# Fitting a minibinder to CheW

An arginine sits on one strand of our target, offering a positive charge beside a stretch of hydrophobic side chains. The target is CheW, a chemotaxis protein from a Rhodanobacteraceae bacterium.

The target sequence is: MSAVEALPREIRGVMLPVTGGRVLVPNTTMAEVITYARPAPVEGAPAWLLGRLGWRGWGLPVLAFSVLSGVTAAESTENARVAILKALGGHARLPYLGVLTQGFPRLTLIAEDTLLADDAAEGDTPVGVRERVRVHADPAWIPDLAAVERMVLDALPAVA

Our starting binder, 63 residues long, is: GIKVEIKDGKDQSFSSDNKQVFVKVKGDKVTFKIIDKKNPGEITILTIPKKIAEAVVEFILLQ

Backbone model:
Amino acid sequence: MSAVEALPREIRGVMLPVTGGRVLVPNTTMAEVITYARPAPVEGAPAWLLGRLGWRGWGLPVLAFSVLSGVTAAESTENARVAILKALGGHARLPYLGVLTQGFPRLTLIAEDTLLADDAAEGDTPVGVRERVRVHADPAWIPDLAAVERMVLDALPAVA
Amino acid sequence: GIKVEIKDGKDQSFSSDNKQVFVKVKGDKVTFKIIDKKNPGEITILTIPKKIAEAVVEFILLQ
């Protein structure tokens, strides 16, 4: 019987389409995907922090990853979604964060020989990016989620 | 936010609440043996390029 070998245990990720690329996050970090609604602006926030959006009793900070990383100056919000991620750092001020997406996030299965280094990538690794990879030949960024969370916390006002 | 470092010539393991990852470096590739602590009979073997291995272990440990 080879059921174990015939049923491979792939690593599950979710591909978040963003302007200029794709962000690959672990499946277990995904909480929900919602239709984009305009967040309330945060005074003095950098351009990549779009604001706070009410979600399940939280003031969800919503970010544009491609702007945060310096890949583009802005992302379109037309027909956009918000991928709501569970934050990693256990900070009481930041249990969840939202990432603006340019379409539906998609489940991505990572198996042997499907995940490669992106040898064609040029220049320095963008801000907020841990690694540049290819998944099924498609370029993707594995984000530095801890660094992104710190950037969001630093951009939010202190507790009022 | 776990940051891992994979060193040549050493068998290593990394752990989170849900996963145990054993790491073996062979040339320019790394083989991972991934054990789901909630289902220890479920073992995944994954071989990936060495130069991205640290990011991939970190990704796995978040599962």
């Amino acid at each position: 019987m080879s059921a174990v070998e015939a049923l491979p245990r792939e690593i599950r990720g979710v591909m978040l389409p963003v302007t200029g690329g794709r962000v690959l996050v672990p499946n277990t970090t995904m909480a929900e995907v919602i239709t984009y609604a305009r967040p309330a602006p945060v005074e003095g926030a950098p351009a990549w922090l779009l604001g706070r959006l009410g979600w399940r009793g939280w003031g969800l900070p919503v970010l544009a990853f491609s702007v945060l990383s310096g890949v583009t100056a802005a992302e379109s919000t037309e027909n956009a979604r918000v991928a709501i991620l569970k934050a990693l750092g256990g900070h009481a001020r930041l249990p969840y964060l939202g990432v603006l997406t340019q379409g539906f996030p998609r489940l991505t299965l990572i198996a042997e020989d499907t995940l490669l280094a992106d040898d064609a990538a040029e220049g320095d690794t963008p801000v907020g990016v841990r690694e540049r990879v290819r998944v099924h030949a498609d370029p993707a960024w594995i984000p530095d989620l801890a660094a992104v969370e710190r950037m969001v916390l630093d951009a939010l006002p202190a507790v009022a | 936010g776990i940051k891992v470092e994979i060193k040549d010539g050493k068998d290593q393991s990394f752990s989170s609440d849900n996963k145990q990852v054993f790491v073996k470096v062979k040339g320019d590739k790394v083989t991972f043996k991934i054990i789901d602590k909630k289902n220890p009979g479920e073992i995944t073997i994954l071989t990936i390029p060495k130069k991205i291995a640290e990011a991939v272990v970190e990704f796995i440990l978040l599962q």

That arginine is the target's Arg130. The binder lays its helix across it and the neighboring Leu115, Ile11 and Pro26, with its fourth strand alongside. Every structure and binding outcome here is computed from a modeled interface, and none is measured. Each step makes its swaps on the current lead, the best design so far.

## 1. K19M and L62A

Binder Lys19 has no steady contact, while Leu62, on the helix, rests against the target's Pro26 and Leu88. After both swaps, the binder is predicted to bind as before, so we keep the starting design. Met19 stays clear, and Ala62 only grazes the leucine's partners. That packing seems dispensable.

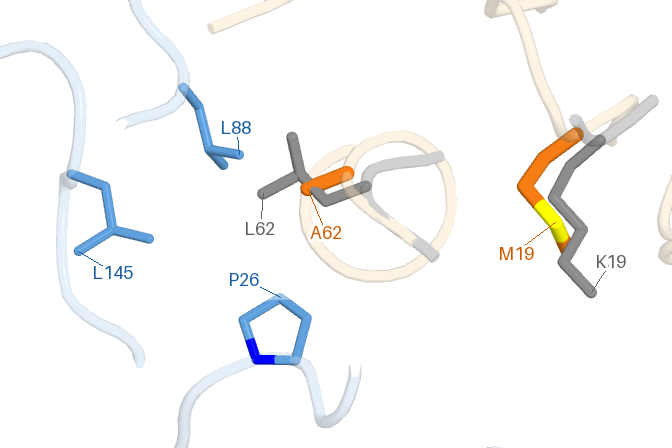
L62A and K19M with target Pro26, Leu88 and Leu145; close-ups show old side chains in gray, new ones in orange and target residues in blue. Throughout, dashed lines are the polar contacts of just the one model drawn; the text goes by what most predictions agree on, which may be fewer bonds.

## 2. I43V and A55V

Binder Ile43, on the fourth strand, has no steady contact; Ala55, on the helix, lies against the target's Arg130 and Glu131. Following these swaps, predicted binding is far weaker. Val43 brushes target Leu7. Val55 reaches target Ile142, but binder Ile52 and Val56 lose hydrophobic contacts. A branched side chain may prop the helix away, though we cannot separate the swaps.

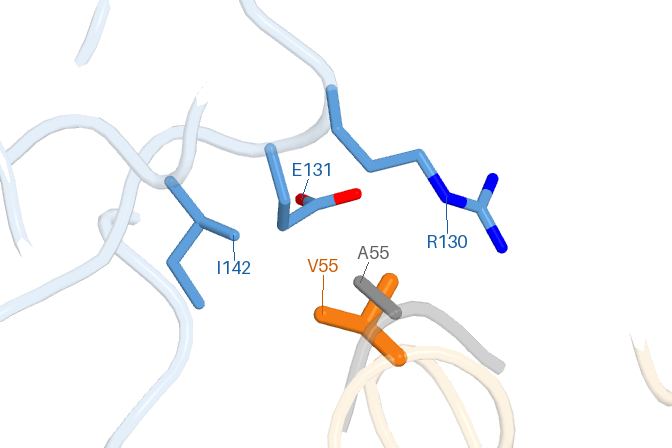
A55V with target Arg130, Glu131 and Ile142.

## 3. E42D and I60M

Binder Glu42, on the fourth strand, has no steady partner, and helix residue Ile60 touches target Ile11. This pair is worth a look because it impairs predicted binding. Asp42 gains a salt bridge to target Arg9, and Met60 still touches Ile11, so the contacts offer no clear explanation.

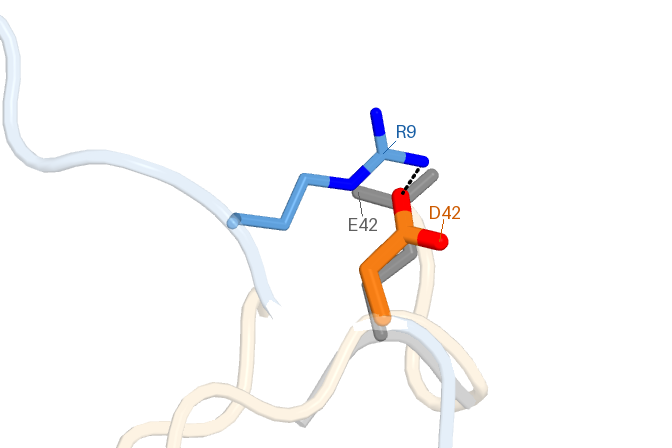
E42D with target Arg9.

## 4. K19M

Now we change only Lys19, on the binder's second strand and away from the target. Afterward, predicted binding is about the same. Methionine makes no steady contact either, which suggests that neither swap in step 1 was masking the other.

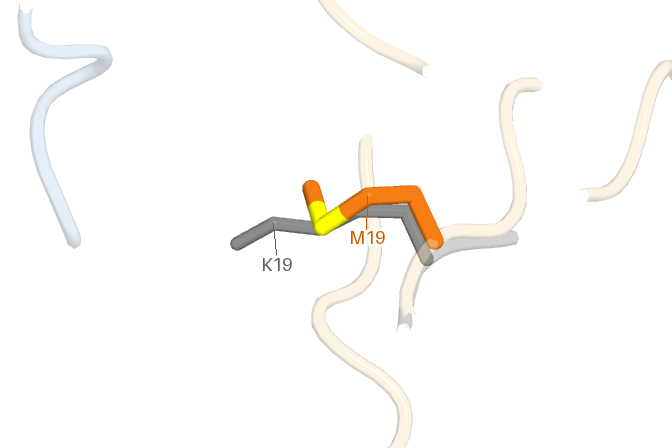
K19M, with no target residue close enough to draw.

## 5. K3R and Q63F

Binder Lys3 pairs with target Asp144, near Arg130. The terminal Gln63 hydrogen-bonds to the backbone of target Arg12. Following these swaps, the binder is expected to bind more tightly, and this becomes the current lead. Arg3 keeps the salt bridge, while Phe63 settles against the target's Arg9, Glu10 and Ile11. Covering nonpolar surface may be the benefit, but either swap could contribute.

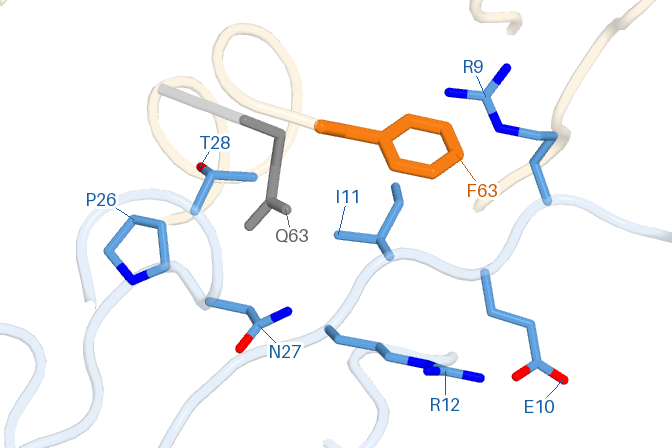
Q63F with target Arg9 through Arg12 and Pro26 through Thr28.

## 6. K51D and F63D

We replace that phenylalanine and helix residue Lys51, which touches target Ala117 and forms a salt bridge with Asp119. Together, the swaps weaken predicted binding. Asp51 cannot pair with another acid, and Asp63 leaves Ile11 to hydrogen-bond with target Thr28. The lost salt bridge, the lost hydrophobic cover or both could be responsible.

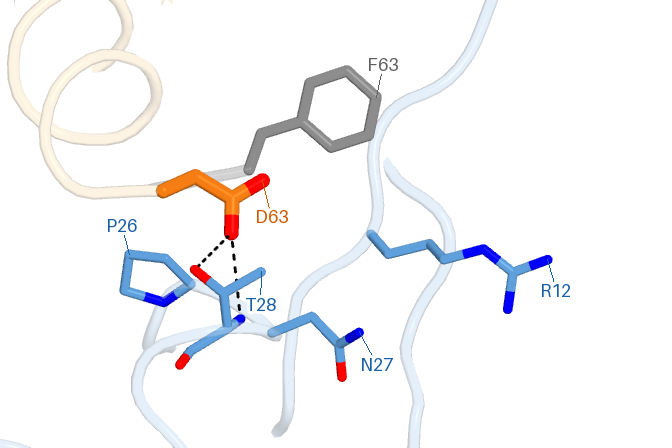
F63D with target Arg12, Pro26, Asn27 and Thr28, the old binder overlaid on the new pose.

## 7. I48V

Ile48, on the binder's fourth strand, leans on target Leu115. After this swap, the model predicts tighter binding, and we carry Val48 forward. Valine hardly reaches Leu115, but binder Ile34, Thr44 and Ala55 gain contacts with the target's Ile11, Arg9 and Arg130, respectively, while two salt bridges disappear. Perhaps trimming one carbon lets the surfaces settle together.

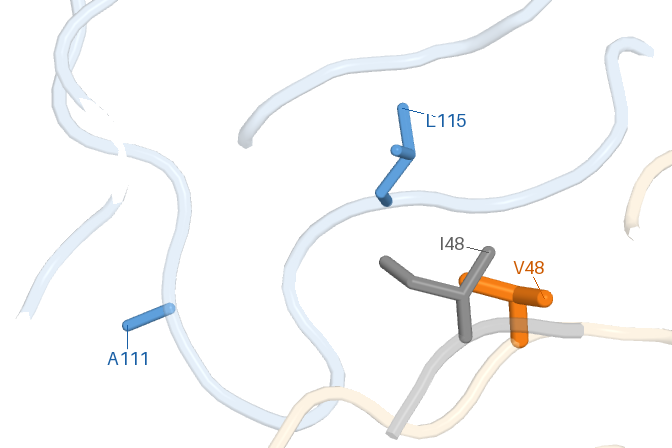
I48V with target Ala111 and Leu115.

## 8. F32E

Phe32, on the binder's third strand, has no steady target contact. Following the swap, predicted binding improves, and Glu32 joins the current lead. It makes no steady contact either. However, binder Thr47 now hydrogen-bonds to target Glu112, including backbone to backbone, and Pro49 reaches target Ala117. The effect looks indirect, possibly a shift in how the fourth strand sits.

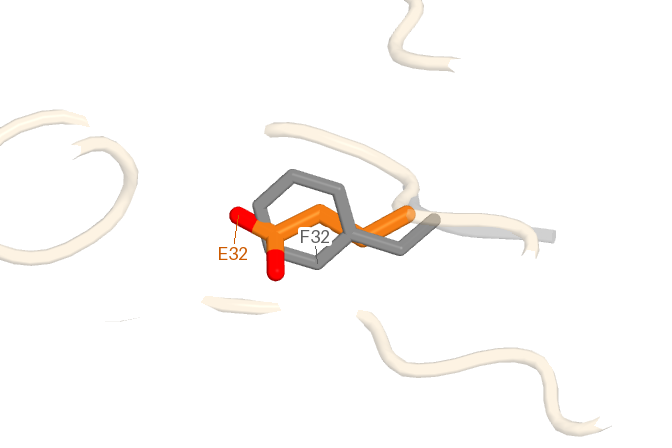
F32E, with no target residue close enough to draw.

## 9. L62W

We return to binder Leu62, against the target's Pro26 and Leu88. L62W is worth a look because it leaves predicted binding about level, so leucine stays. Tryptophan keeps both partners and adds target Ile142, Pro143 and Leu145. With alanine also tolerated, size seems to matter little here.

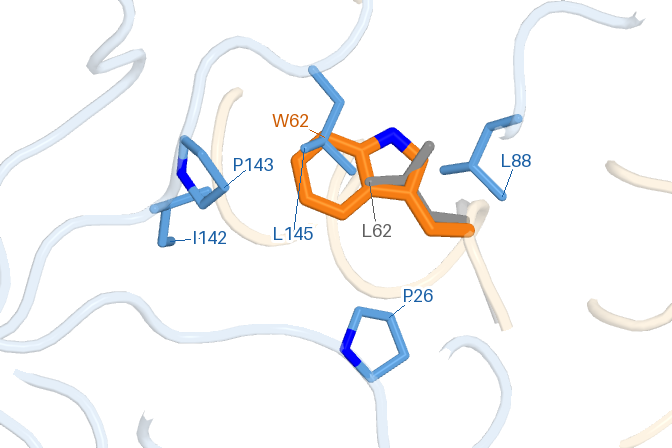
L62W with target Pro26, Leu88, Ile142, Pro143 and Leu145.

## 10. T47R

Binder Thr47 holds target Glu112 through hydrogen bonds. After the swap, the binder is expected to bind much as before, and we keep threonine. Arg47 preserves the backbone bond and adds salt bridges to target Glu112 and Asp113, but binder Lys51 loses its bridge to Asp119. The gains and losses may cancel.

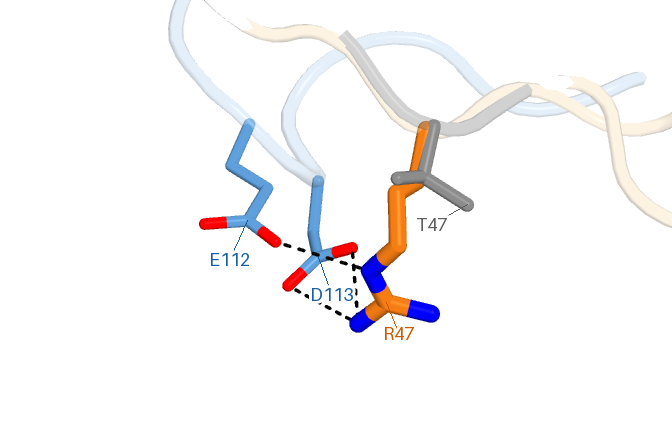
T47R with target Glu112 and Asp113.

## 11. I45V and A55V

Binder Ile45 skims the target's Ala111 and Glu112, and Ala55 lies against Arg130 and Glu131. Following these swaps, predicted binding weakens. Val45 remains marginal, and binder Thr47 loses its backbone bond. As in step 2, Val55 reaches target Ile142 while binder Ile52 loses target Val133. The repetition suggests crowding at position 55, although A55V is never tested alone.

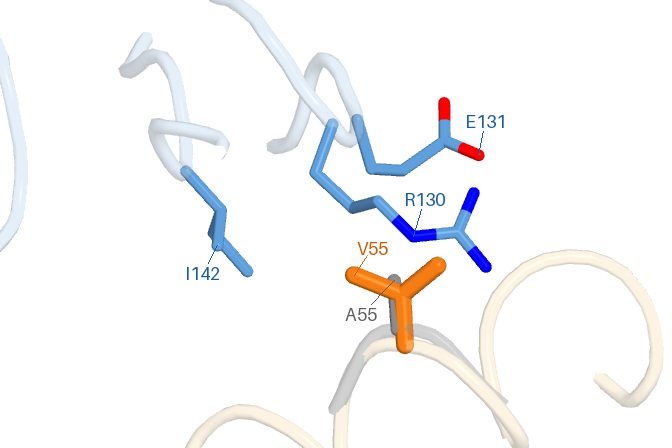
A55V with target Arg130, Glu131 and Ile142.

## 12. K38D

Lys38 sits in a binder loop with no steady target contact. Reversing its charge barely moves predicted binding, so lysine stays. Aspartate finds no partner either, presumably because the position is too remote.

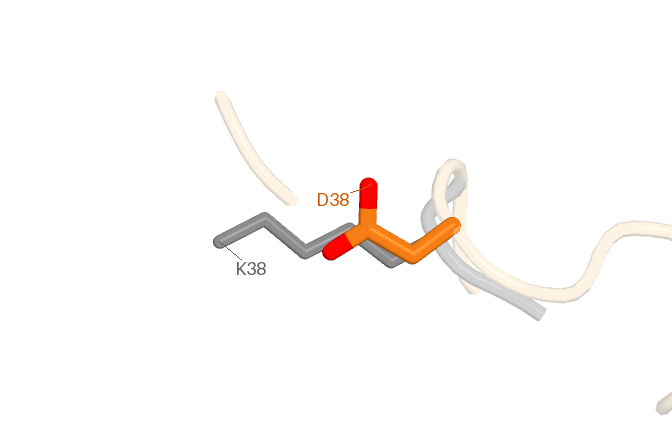
K38D, with no target residue close enough to draw.

## 13. R3K

Binder Arg3 pairs with target Asp144, close to Arg130. After we restore lysine, predicted binding is about the same, and the current lead keeps arginine. Lysine makes the same salt bridge. This points to Q63F as the useful swap in step 5, though the surrounding design has since changed.

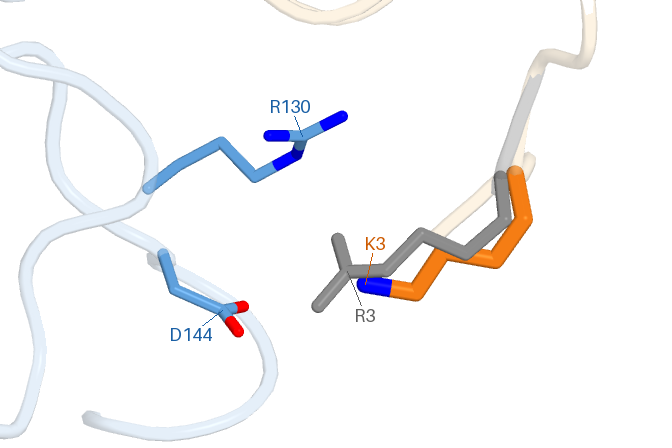
R3K with target Arg130 and Asp144.

## 14. P49R and F59S

Binder Pro49 rests on the target's Leu116 and Ala117. Phe59, on the helix, covers target Leu24, Val25, Pro26 and Ile142. Following these swaps, predicted binding is far weaker, and the model cannot place the binder reliably, so we have no new contacts to read. Serine would leave a hydrophobic patch uncovered, and arginine would remove proline's backbone constraint. Either could be costly.

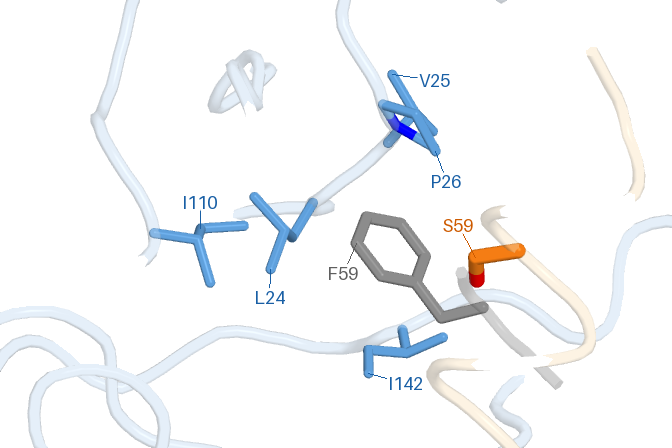
F59S with target Leu24, Val25, Pro26, Ile110 and Ile142.

## 15. E58K

Glu58, on the binder's helix, forms a salt bridge with target Arg130. This swap is worth a look because, by itself, it sharply impairs predicted binding. Lys58 puts a positive charge against the arginine, and binder Ile43 loses its backbone bond to target Arg9. Turning attraction into repulsion probably unsettles the wider interface.

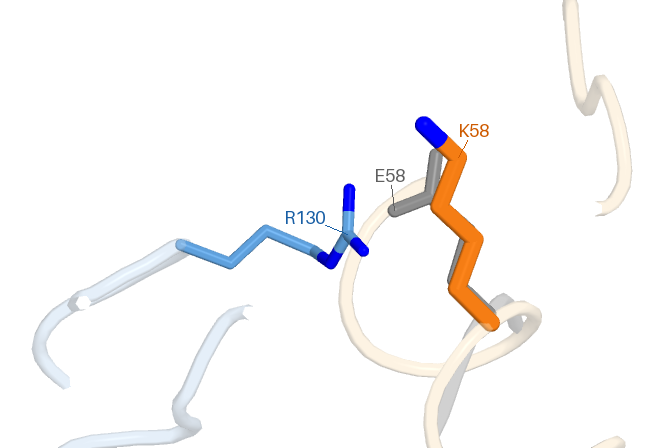
E58K with target Arg130.

## 16. F63L

Binder Phe63 now touches the target's Ile11, Arg12 and Pro26. After the swap, predicted binding holds about steady, and phenylalanine stays. Leucine still covers Ile11 and Pro26, suggesting that hydrophobic bulk is enough without an aromatic ring.

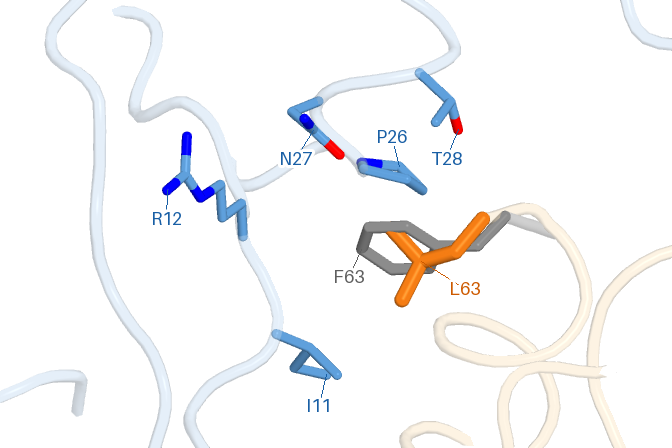
F63L with target Ile11, Arg12, Pro26, Asn27 and Thr28.

## 17. I43R

Binder Ile43 makes a backbone hydrogen bond with target Arg9. Following the swap, the binder is expected to bind about as tightly, so isoleucine stays. Arginine keeps the same bond, which plausibly explains why such a different side chain is tolerated.

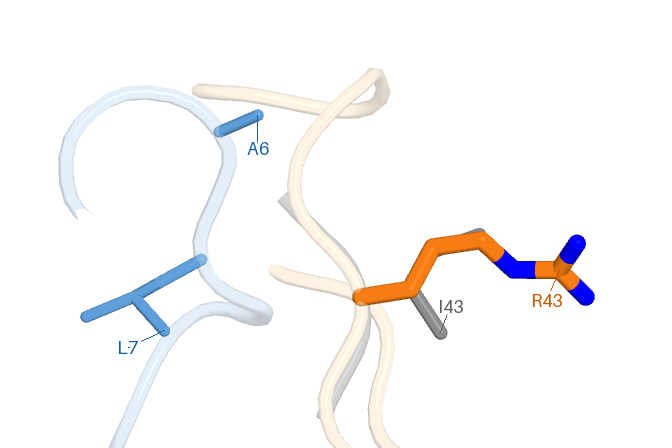
I43R with target Ala6 and Leu7.

## What this target wants

The best design comes from step 8 and carries K3R, F32E, I48V and Q63F. It is predicted to bind far better than the start, with a confidently modeled interface.

Its sequence is: GIRVEIKDGKDQSFSSDNKQVFVKVKGDKVTEKIIDKKNPGEITILTVPKKIAEAVVEFILLF

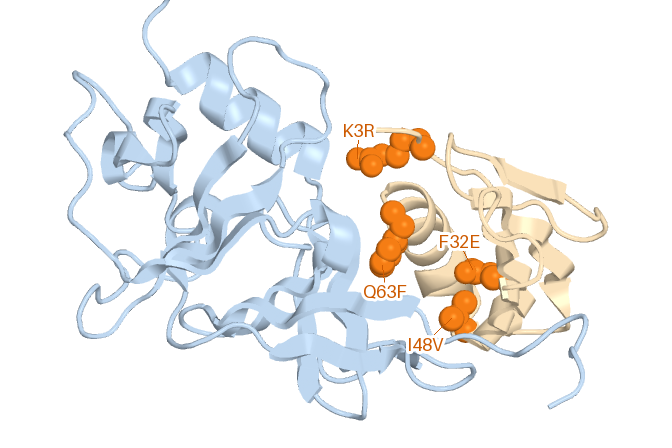
The final complex, with the target in pale blue, the binder in pale orange and side chains that differ from the start as orange spheres.

The predictions favor an acidic residue at binder position 58, facing target Arg130; this is our clearest single result. The modeled hydrophobic contact runs along the binder's helix, with Ile52 and Val56 on target Leu115, Phe59 around Leu24 through Pro26, and Ile60 on Ile11. Phenylalanine or leucine suits the terminal position 63. Positive side chains at binder positions 3 and 51 meet target Asp144 and Asp119.

Along the binder's fourth strand, positions 43 and 47 bond to the backbone of target Arg9 and Glu112, and both accept arginine. The predictions prefer valine to isoleucine at 48 and glutamate to phenylalanine at 32, apparently for indirect reasons.

Above all, they argue against a positive charge at 58. More tentatively, since these swaps come in pairs, they favor keeping 55 small, keeping Pro49 and Phe59, and avoiding acids at 51 and 63. Extra contacts alone, as with Trp62 and Arg47, bring no predicted gain.